Interviewer: The target is a TetR family transcriptional regulator from Burkholderiaceae, possibly just one domain of it. What surface does the binder cover?

Designer: A largely helical patch, with aliphatic and aromatic side chains in the middle and charged ones around the rim. The structures and outcomes here are all computational predictions, presumably sensible estimates of binding but not experimental measurements.

Interviewer: The target reads: MREVARELGVDAALIAHHFGTKETLWLAVVEQIAELAVPMFDAMRALRTSPLPHRDRVRRAIELCVDHEFDEPDMGMFFSTAATEVGGRLDRLQEQIVRPYYDVMFPLLSDAVEAGVIRPVEPTVLFFMIASAIGTTVSYSHMMLEYTSLPTQPDAFRKAVVDVAFNVVGG

The starting design, a 77-residue minibinder, reads: HDRDEFLELQEAFQDLMEEVAKAKENPGDRKNLDDLLKAAMKLVDDIRKSRSDDRDMRRFRSRVIFIVAFVLEEFFF

Folding the sequences together gives this model.
């Protein structure tokens, strides 16, 4: 690039500025989105040491996930489009959002499987399926209106999503 | 104070949307893409500096940050 830029009279600093700036902006955007989830992560982390039975810890974690998605309805859409990327943009998403989320949720699921209070399934696969289902269901609820008016009733819709997600984990 | 911060964020968001419209009208124009990127950078910087805990302000900031993410995906990635 430098040899070609010099030969063509193109400012190498201008090329480097454009390339580095959009990648830096992506990181800043991902960091801002990750900050929206910190209260949920903190609440889930606290569940691991709570006096609740393991089954109830999992239900509470699901409630926290659903509550977060209702508060931030764009999160599921963002994740489904951004997660199809590879390379550096995916690395930032993994580092800032997915790994912190997995780190707080996986132990709750794994403990409950080991305790025999939820279905004996692979907890990493369970995490990805539940997180994706909650995010997509809430983010794309406008499509659901063709089949039911439930999304127009926020409290009932929220409860239905929690109940279905908890039933899927075998709670 | 919160009203002034909200107005500044709204202006920065409107500036971004104007630059999006320009970039759509003349696809691939380098100046339009440079201006769009600058508007997006300004808006994200304003969001990061925002101190308001007001619920409507938090929802506005979150909505706008996702829009910036989608703009980056559409025009730059």
């Amino acid at each position: 690039m430098r040899e070609v830029a010099r030969e063509l009279g193109v400012d190498a600093a201008l090329i480097a500025h454009h390339f580095g700036t959009k990648e830096t902006l992506w990181l800043a955007v991902v960091e801002q989105i990750a900050e929206l989830a910190v209260p949920m992560f903190d609440a889930m982390r606290a569940l691991r040491t709570s006096p609740l039975p393991h089954r109830d810890r999992v239900r509470r974690a699901i409630e926290l996930c659903v509550d977060h998605e209702f508060d931030e309805p764009d999160m599921g859409m963002f994740f489904s489009t951004a997660a199809t990327e590879v390379g550096g943009r995916l690395d930032r998403l993994q580092e800032q959002i997915v790994r912190p989320y997995y780190d707080v949720m996986f132990p709750l699921l794994s403990d409950a499987v080991e305790a025999g209070v939820i279905r004996p399934v692979e907890p990493t696969v369970l995490f990805f399926m539940i997180a994706s289902a909650i995010g997509t269901t809430v983010s794309y609820s406008h499509m659901m209106l063709e089949y039911t008016s439930l999304p127009t009733q926020p409290d009932a819709f929220r409860k239905a999503v929690v109940d279905v997600a908890f039933n899927v984990v075998g709670g | 104070h919160d009203r002034d911060e909200f107005l500044e964020l709204q202006e920065a968001f409107q500036d971004l949307m104007e630059e999006v419209a320009k970039a759509k009208e003349n696809p691939g124009d380098r100046k339009n893409l440079d201006d769009l990127l600058k508007a997006a950078m300004k808006l994200v910087d304003d969001i990061r500096k925002s101190r308001s805990d007001d619920r409507d302000m938090r929802r506005f900031r979150s909505r706008v940050i996702f829009i910036v993410a989608f703009v980056l995906e559409e025009f730059f990635f």

How do they meet?

Designer: The binder's third helix makes most of the contact, laying I65, F66, A69, F70 and L72 across the target's nonpolar patch. Its second helix runs alongside, with L37, M41 and V44 near the target's T21 and L25. Each step is compared with the working design, the best so far.

Interviewer: We begin with R63K, F66K and F76L in the binder. What happens?

Designer: The variant scores far below the start, with no reliable placement on the target. R63 had a salt bridge to the target's D74, F76 touched its K22, and F66 lay against its I33, L36, D74, M75 and F78. A charge in that mostly greasy site is a likely culprit, though the replacements are not separated.

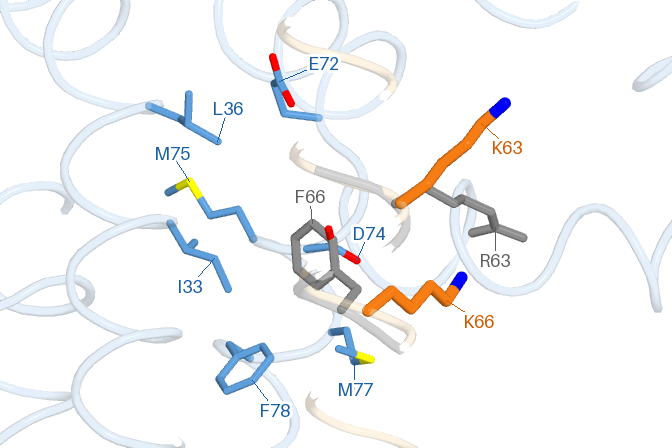
F66K and R63K near the target's I33, L36, D74 and F78, with old side chains gray, new ones orange and target residues blue. Throughout, dashed lines are the polar contacts of just the one model drawn; the text goes by what most predictions agree on, which may be fewer bonds.

Interviewer: What about R48M, in the second helix?

Designer: It underperforms badly in silico. Arginine rested against the target's Q32, and with methionine the model cannot settle on a complex. Methionine keeps a long chain but lacks the charged tip, so that tip may matter, although the contact alone does not explain so large a loss.

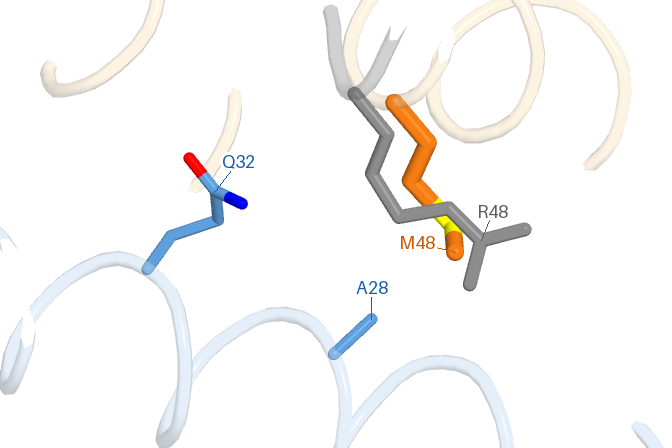
R48M beside the target's A28 and Q32.

Interviewer: And R48K?

Designer: That scores about level with the start. Lysine keeps the contact with the target's Q32, and elsewhere the binder's E73 picks up the target's T81. A long, positive side chain seems sufficient here, but with no gain, arginine stays.

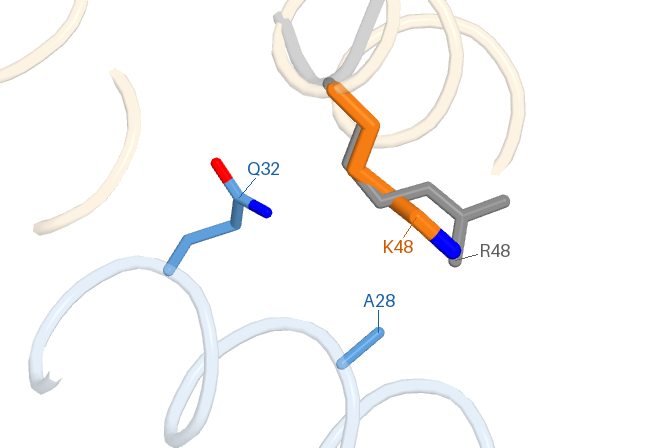
R48K with the target's A28 and Q32.

Interviewer: Next come V44M, R63N and E73F together.

Designer: The calculation strongly disfavors them, and offers no trustworthy pose. V44 sat against the target's L25, R63 paired with its D74, and E73 touched its W26. Methionine might crowd the valine's site, and asparagine cannot form a salt bridge, but I cannot assign the loss to any one replacement.

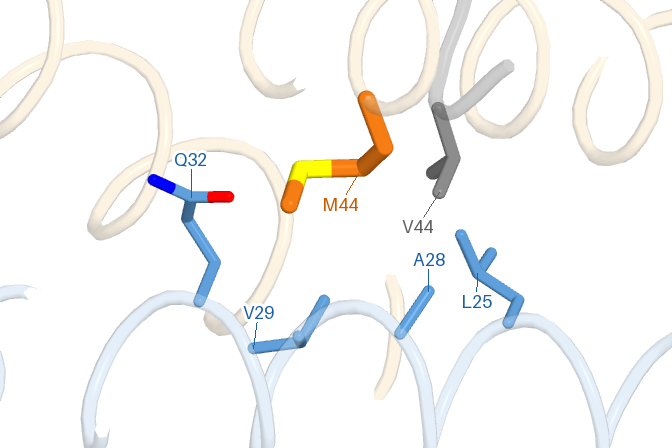
V44M among the target's L25, A28, V29 and Q32.

Interviewer: How does L72M fare, in the third helix?

Designer: It outperforms the start in silico and becomes the working design. Leucine contacted the target's L25 and W26; methionine keeps both and, in this model, reaches K22 too, while the binder's V68 eases away from the target's V29. An unbranched, flexible chain plausibly fits this spot better while remaining nonpolar.

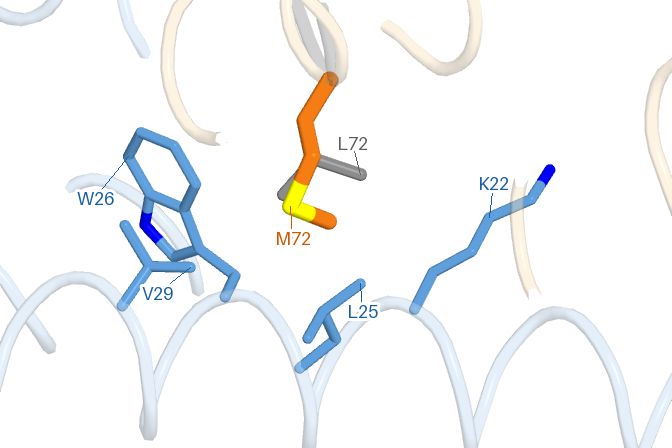
L72M near the target's K22, L25, W26 and V29.

Interviewer: On that background, what of I65F, F66L and F76L?

Designer: Together they score far below the working design. I65 nestled against the target's V29, Q32 and I33, beside the broad contact of F66, while F76 leaned on the target's K22. Now the binder has no dependable position. All the new residues are hydrophobic, so I infer that shape matters as well as greasiness somewhere among these sites.

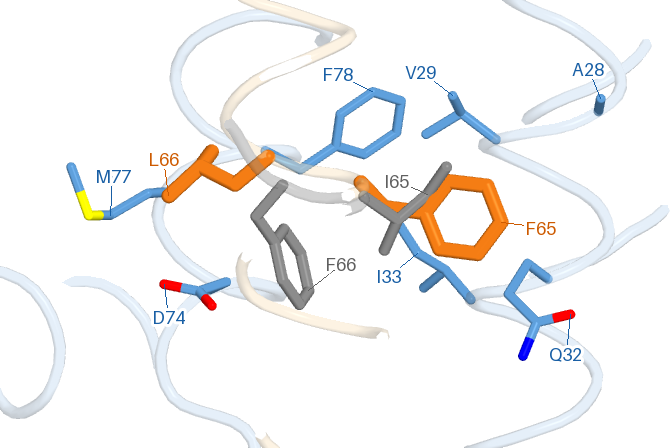
I65F and F66L with the target's V29, Q32, I33 and F78.

Interviewer: Then L37F, M41S and E73M?

Designer: This set is favored by the calculation, and all of it joins M72 in the working design. F37 keeps leucine's contacts with the target's T21 and K22 and adds L25. M41 had covered T21 and L25, whereas serine only grazes L25. E73 sat near the target's E85, like charge beside like charge; methionine instead lies against the target's W26, F78, T81 and A82. Trading repulsion for nonpolar packing is an attractive explanation, but no replacement can be credited alone.

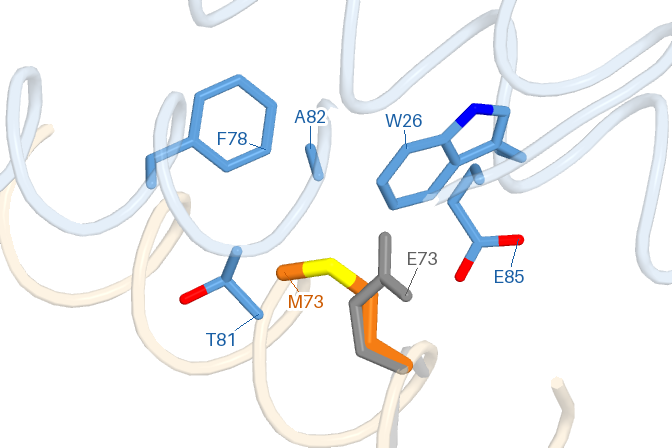
E73M near the target's W26, F78, T81, A82 and E85, with the old binder overlaid on the new pose.

Interviewer: What does the charge reversal K42D do?

Designer: The calculation is essentially indifferent. Neither lysine nor aspartate at this second-helix position holds a lasting contact with the target, which probably explains why. It is not kept.

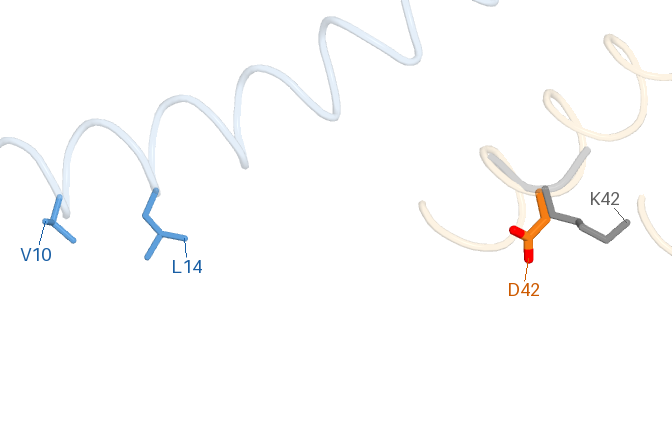
K42D with the target's V10 and L14.

Interviewer: And the same reversal a turn earlier, K38D?

Designer: It scores about the same as the working design, which stays. Lysine had no stable partner; aspartate brushes the target's R2, and the binder's D34 gains a salt bridge to that arginine. An exposed ion pair competes with water, which may be why it adds so little.

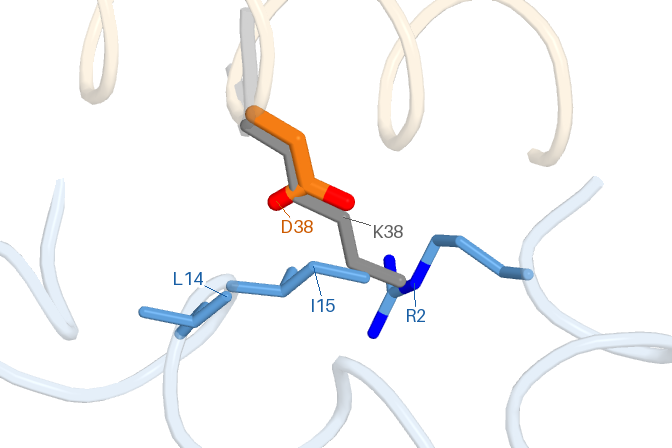
K38D near the target's R2, L14 and I15.

Interviewer: What happens with M72A?

Designer: It underperforms severely in silico. Methionine lay against the target's L25 and W26, and with alanine no convincing complex emerges. A methyl group presumably leaves that space unfilled. Since this replacement comes alone, it shows that the prediction depends on the side chain here.

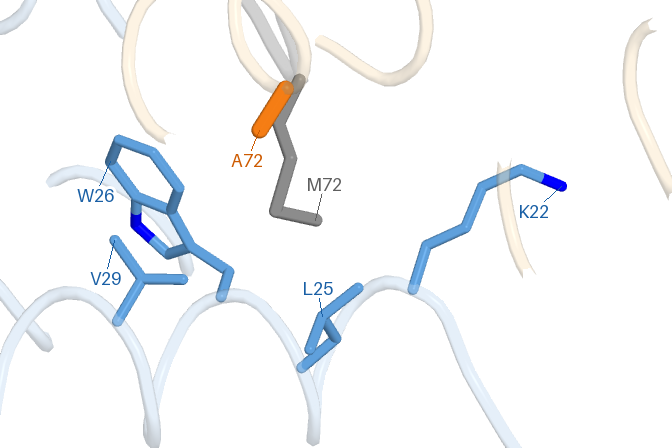
M72A by the target's K22, L25, W26 and V29, with the variant overlaid on the earlier pose.

Interviewer: How about D4Y, R48H and M72I?

Designer: The combination is heavily disfavored by the calculation, and the binder shifts on the target. Position 4, in the first helix, stays out of contact. H48 loses arginine's hold on the target's Q32, and I72 keeps the target's L25 but loses W26. Histidine is shorter and mostly neutral, and isoleucine branches near the backbone, so either could be responsible.

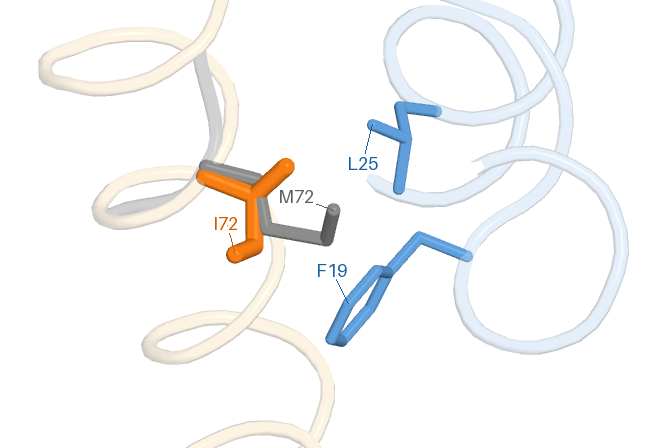
M72I with the target's F19 and L25, the old binder overlaid on the new pose.

Interviewer: And D45S, in the second helix?

Designer: It neither outperforms nor underperforms appreciably. Aspartate made no consistent contact, and serine just skims the target's F19, apparently too lightly to matter. D45 remains.

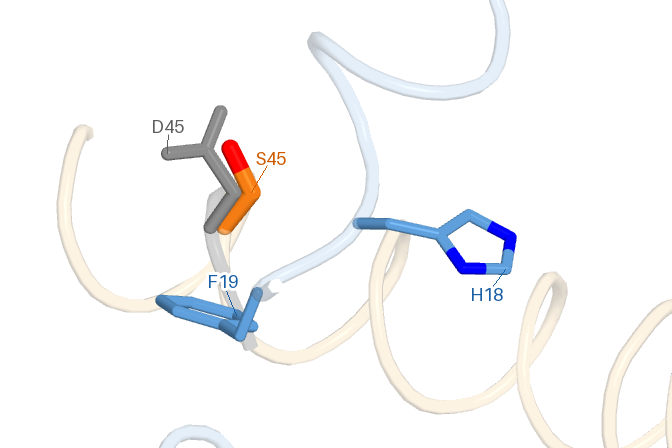
D45S near the target's H18 and F19.

Interviewer: Now R63N, F66R and A69M, all in the third helix.

Designer: They score far below the working design, leaving the binder's placement uncertain. Asparagine cannot keep the salt bridge to the target's D74, arginine brings charge to the nonpolar site of F66, and methionine adds bulk where A69 sat close against the target's F78. Each is a plausible cause, and they may compound.

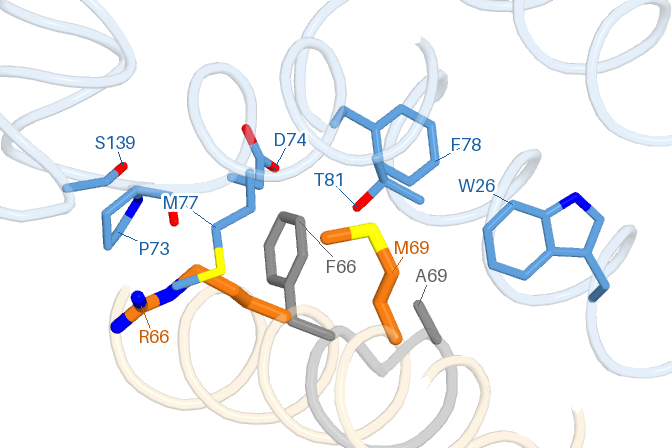
F66R and A69M near the target's W26, D74, M77, F78 and T81.

Interviewer: What if K38D and K42D are combined with D53K?

Designer: The result scores on a par with the working design, so none is adopted. D38 now rests against the target's R2 and forms a salt bridge with it, while position 42 and loop position 53 remain free of regular contact. Again, pairing with R2 brings no evident gain in predicted binding.

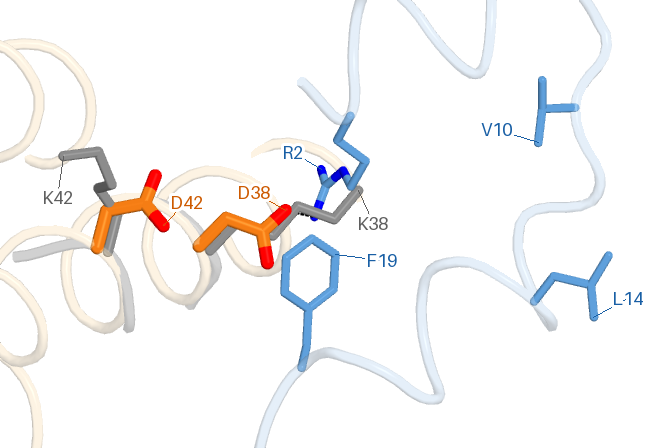
K38D and K42D with the target's R2, V10, L14 and F19.

Interviewer: And K42H, R48S and V68A?

Designer: That variant underperforms by a wide margin in silico, and no credible pose is found. K42 was away from the target, V68 only grazed its V29, and R48 met its Q32. I suspect R48S, since losing the long, positive side chain there also went badly alone, but the others may contribute.

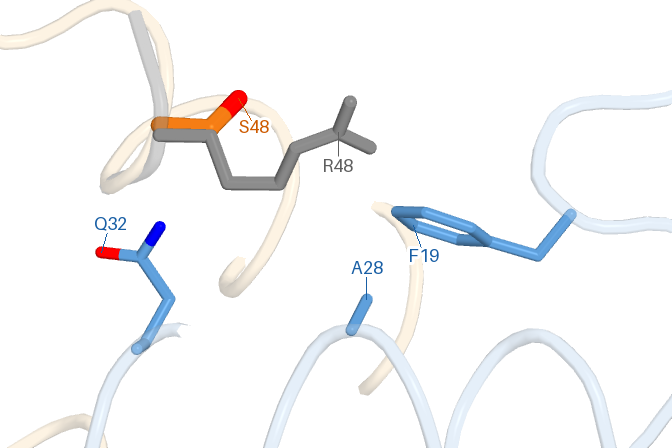
R48S near the target's F19, A28 and Q32, with the variant overlaid on the earlier pose.

Interviewer: What about E8H, in the first helix?

Designer: The calculation has no real preference. Neither side chain engages the target, so there is presumably little to gain or lose, and glutamate stays.

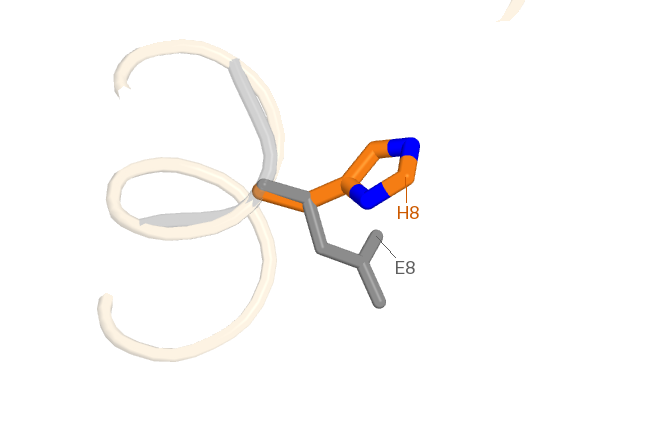
E8H, with the old binder overlaid on the new pose and no target residue close enough to draw.

Interviewer: How do A40S, K49L and F77K fare?

Designer: They score roughly even with the working design and are not retained. Position 40 lightly touches the target's L25 before and after, and position 49 stays clear. The binder's terminal F77 lay against the target's W26 and R89; lysine only brushes R89, but the binder's M72 and F76 gain backbone hydrogen bonds to it. These may offset the lost ring.

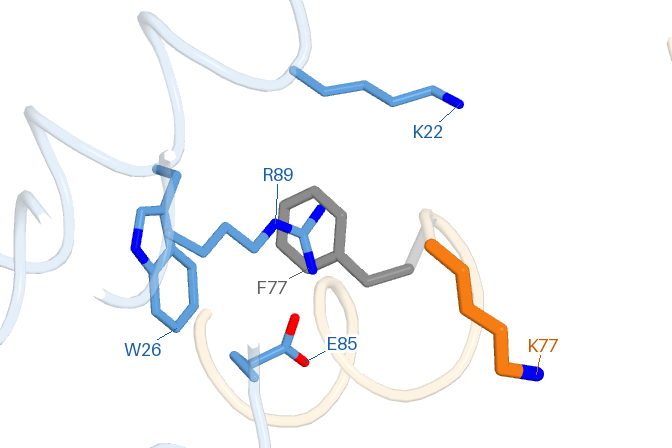
F77K near the target's K22, W26, E85 and R89.

Interviewer: Which design comes out best overall?

Designer: The one carrying L37F, M41S, L72M and E73M. It scores far above the start, and its interface is predicted with confidence.

Its sequence is: HDRDEFLELQEAFQDLMEEVAKAKENPGDRKNLDDLFKAASKLVDDIRKSRSDDRDMRRFRSRVIFIVAFVMMEFFF

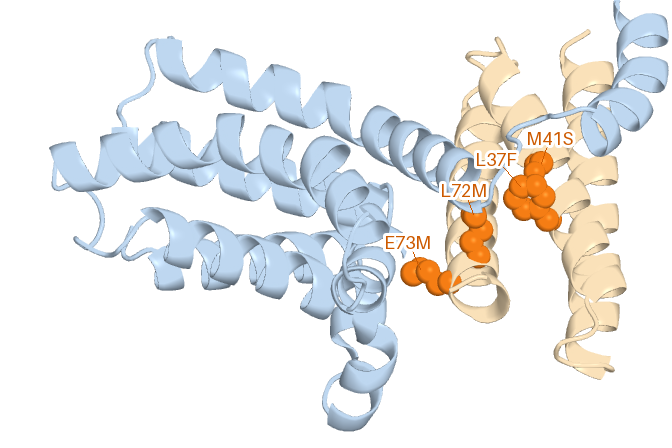
The final complex, with the target pale blue, the binder pale orange and side chains that differ from the start as orange spheres.

Interviewer: So what does this target want from a binder?

Designer: The predictions favor a well-fitted nonpolar face on the third helix. Binder I65 covers the target's V29 and I33, and aromatic F66 spans its I33, L36, M75 and F78. Small A69 and aromatic F70 also meet F78. Flexible methionines suit positions 72, against the target's L25 and W26, and 73, against its W26, F78, T81 and A82. From the second helix, F37 and V44 cover the target's L25.

Around that face, the favored design has a long, positive side chain at 48 by the target's Q32, with S62 hydrogen-bonded to the target's E72 and R63 paired with its D74.

The clearest things to avoid are shrinking position 72 to alanine and giving up the positive side chain at 48. Replacing F66 or R63, enlarging 44, 65 or 69, and leaving an acid at 73 near the target's E85 also look unfavorable, though that evidence comes from combined replacements. Changing peripheral charges at 8, 38, 42, 45 or 53 does little for predicted binding.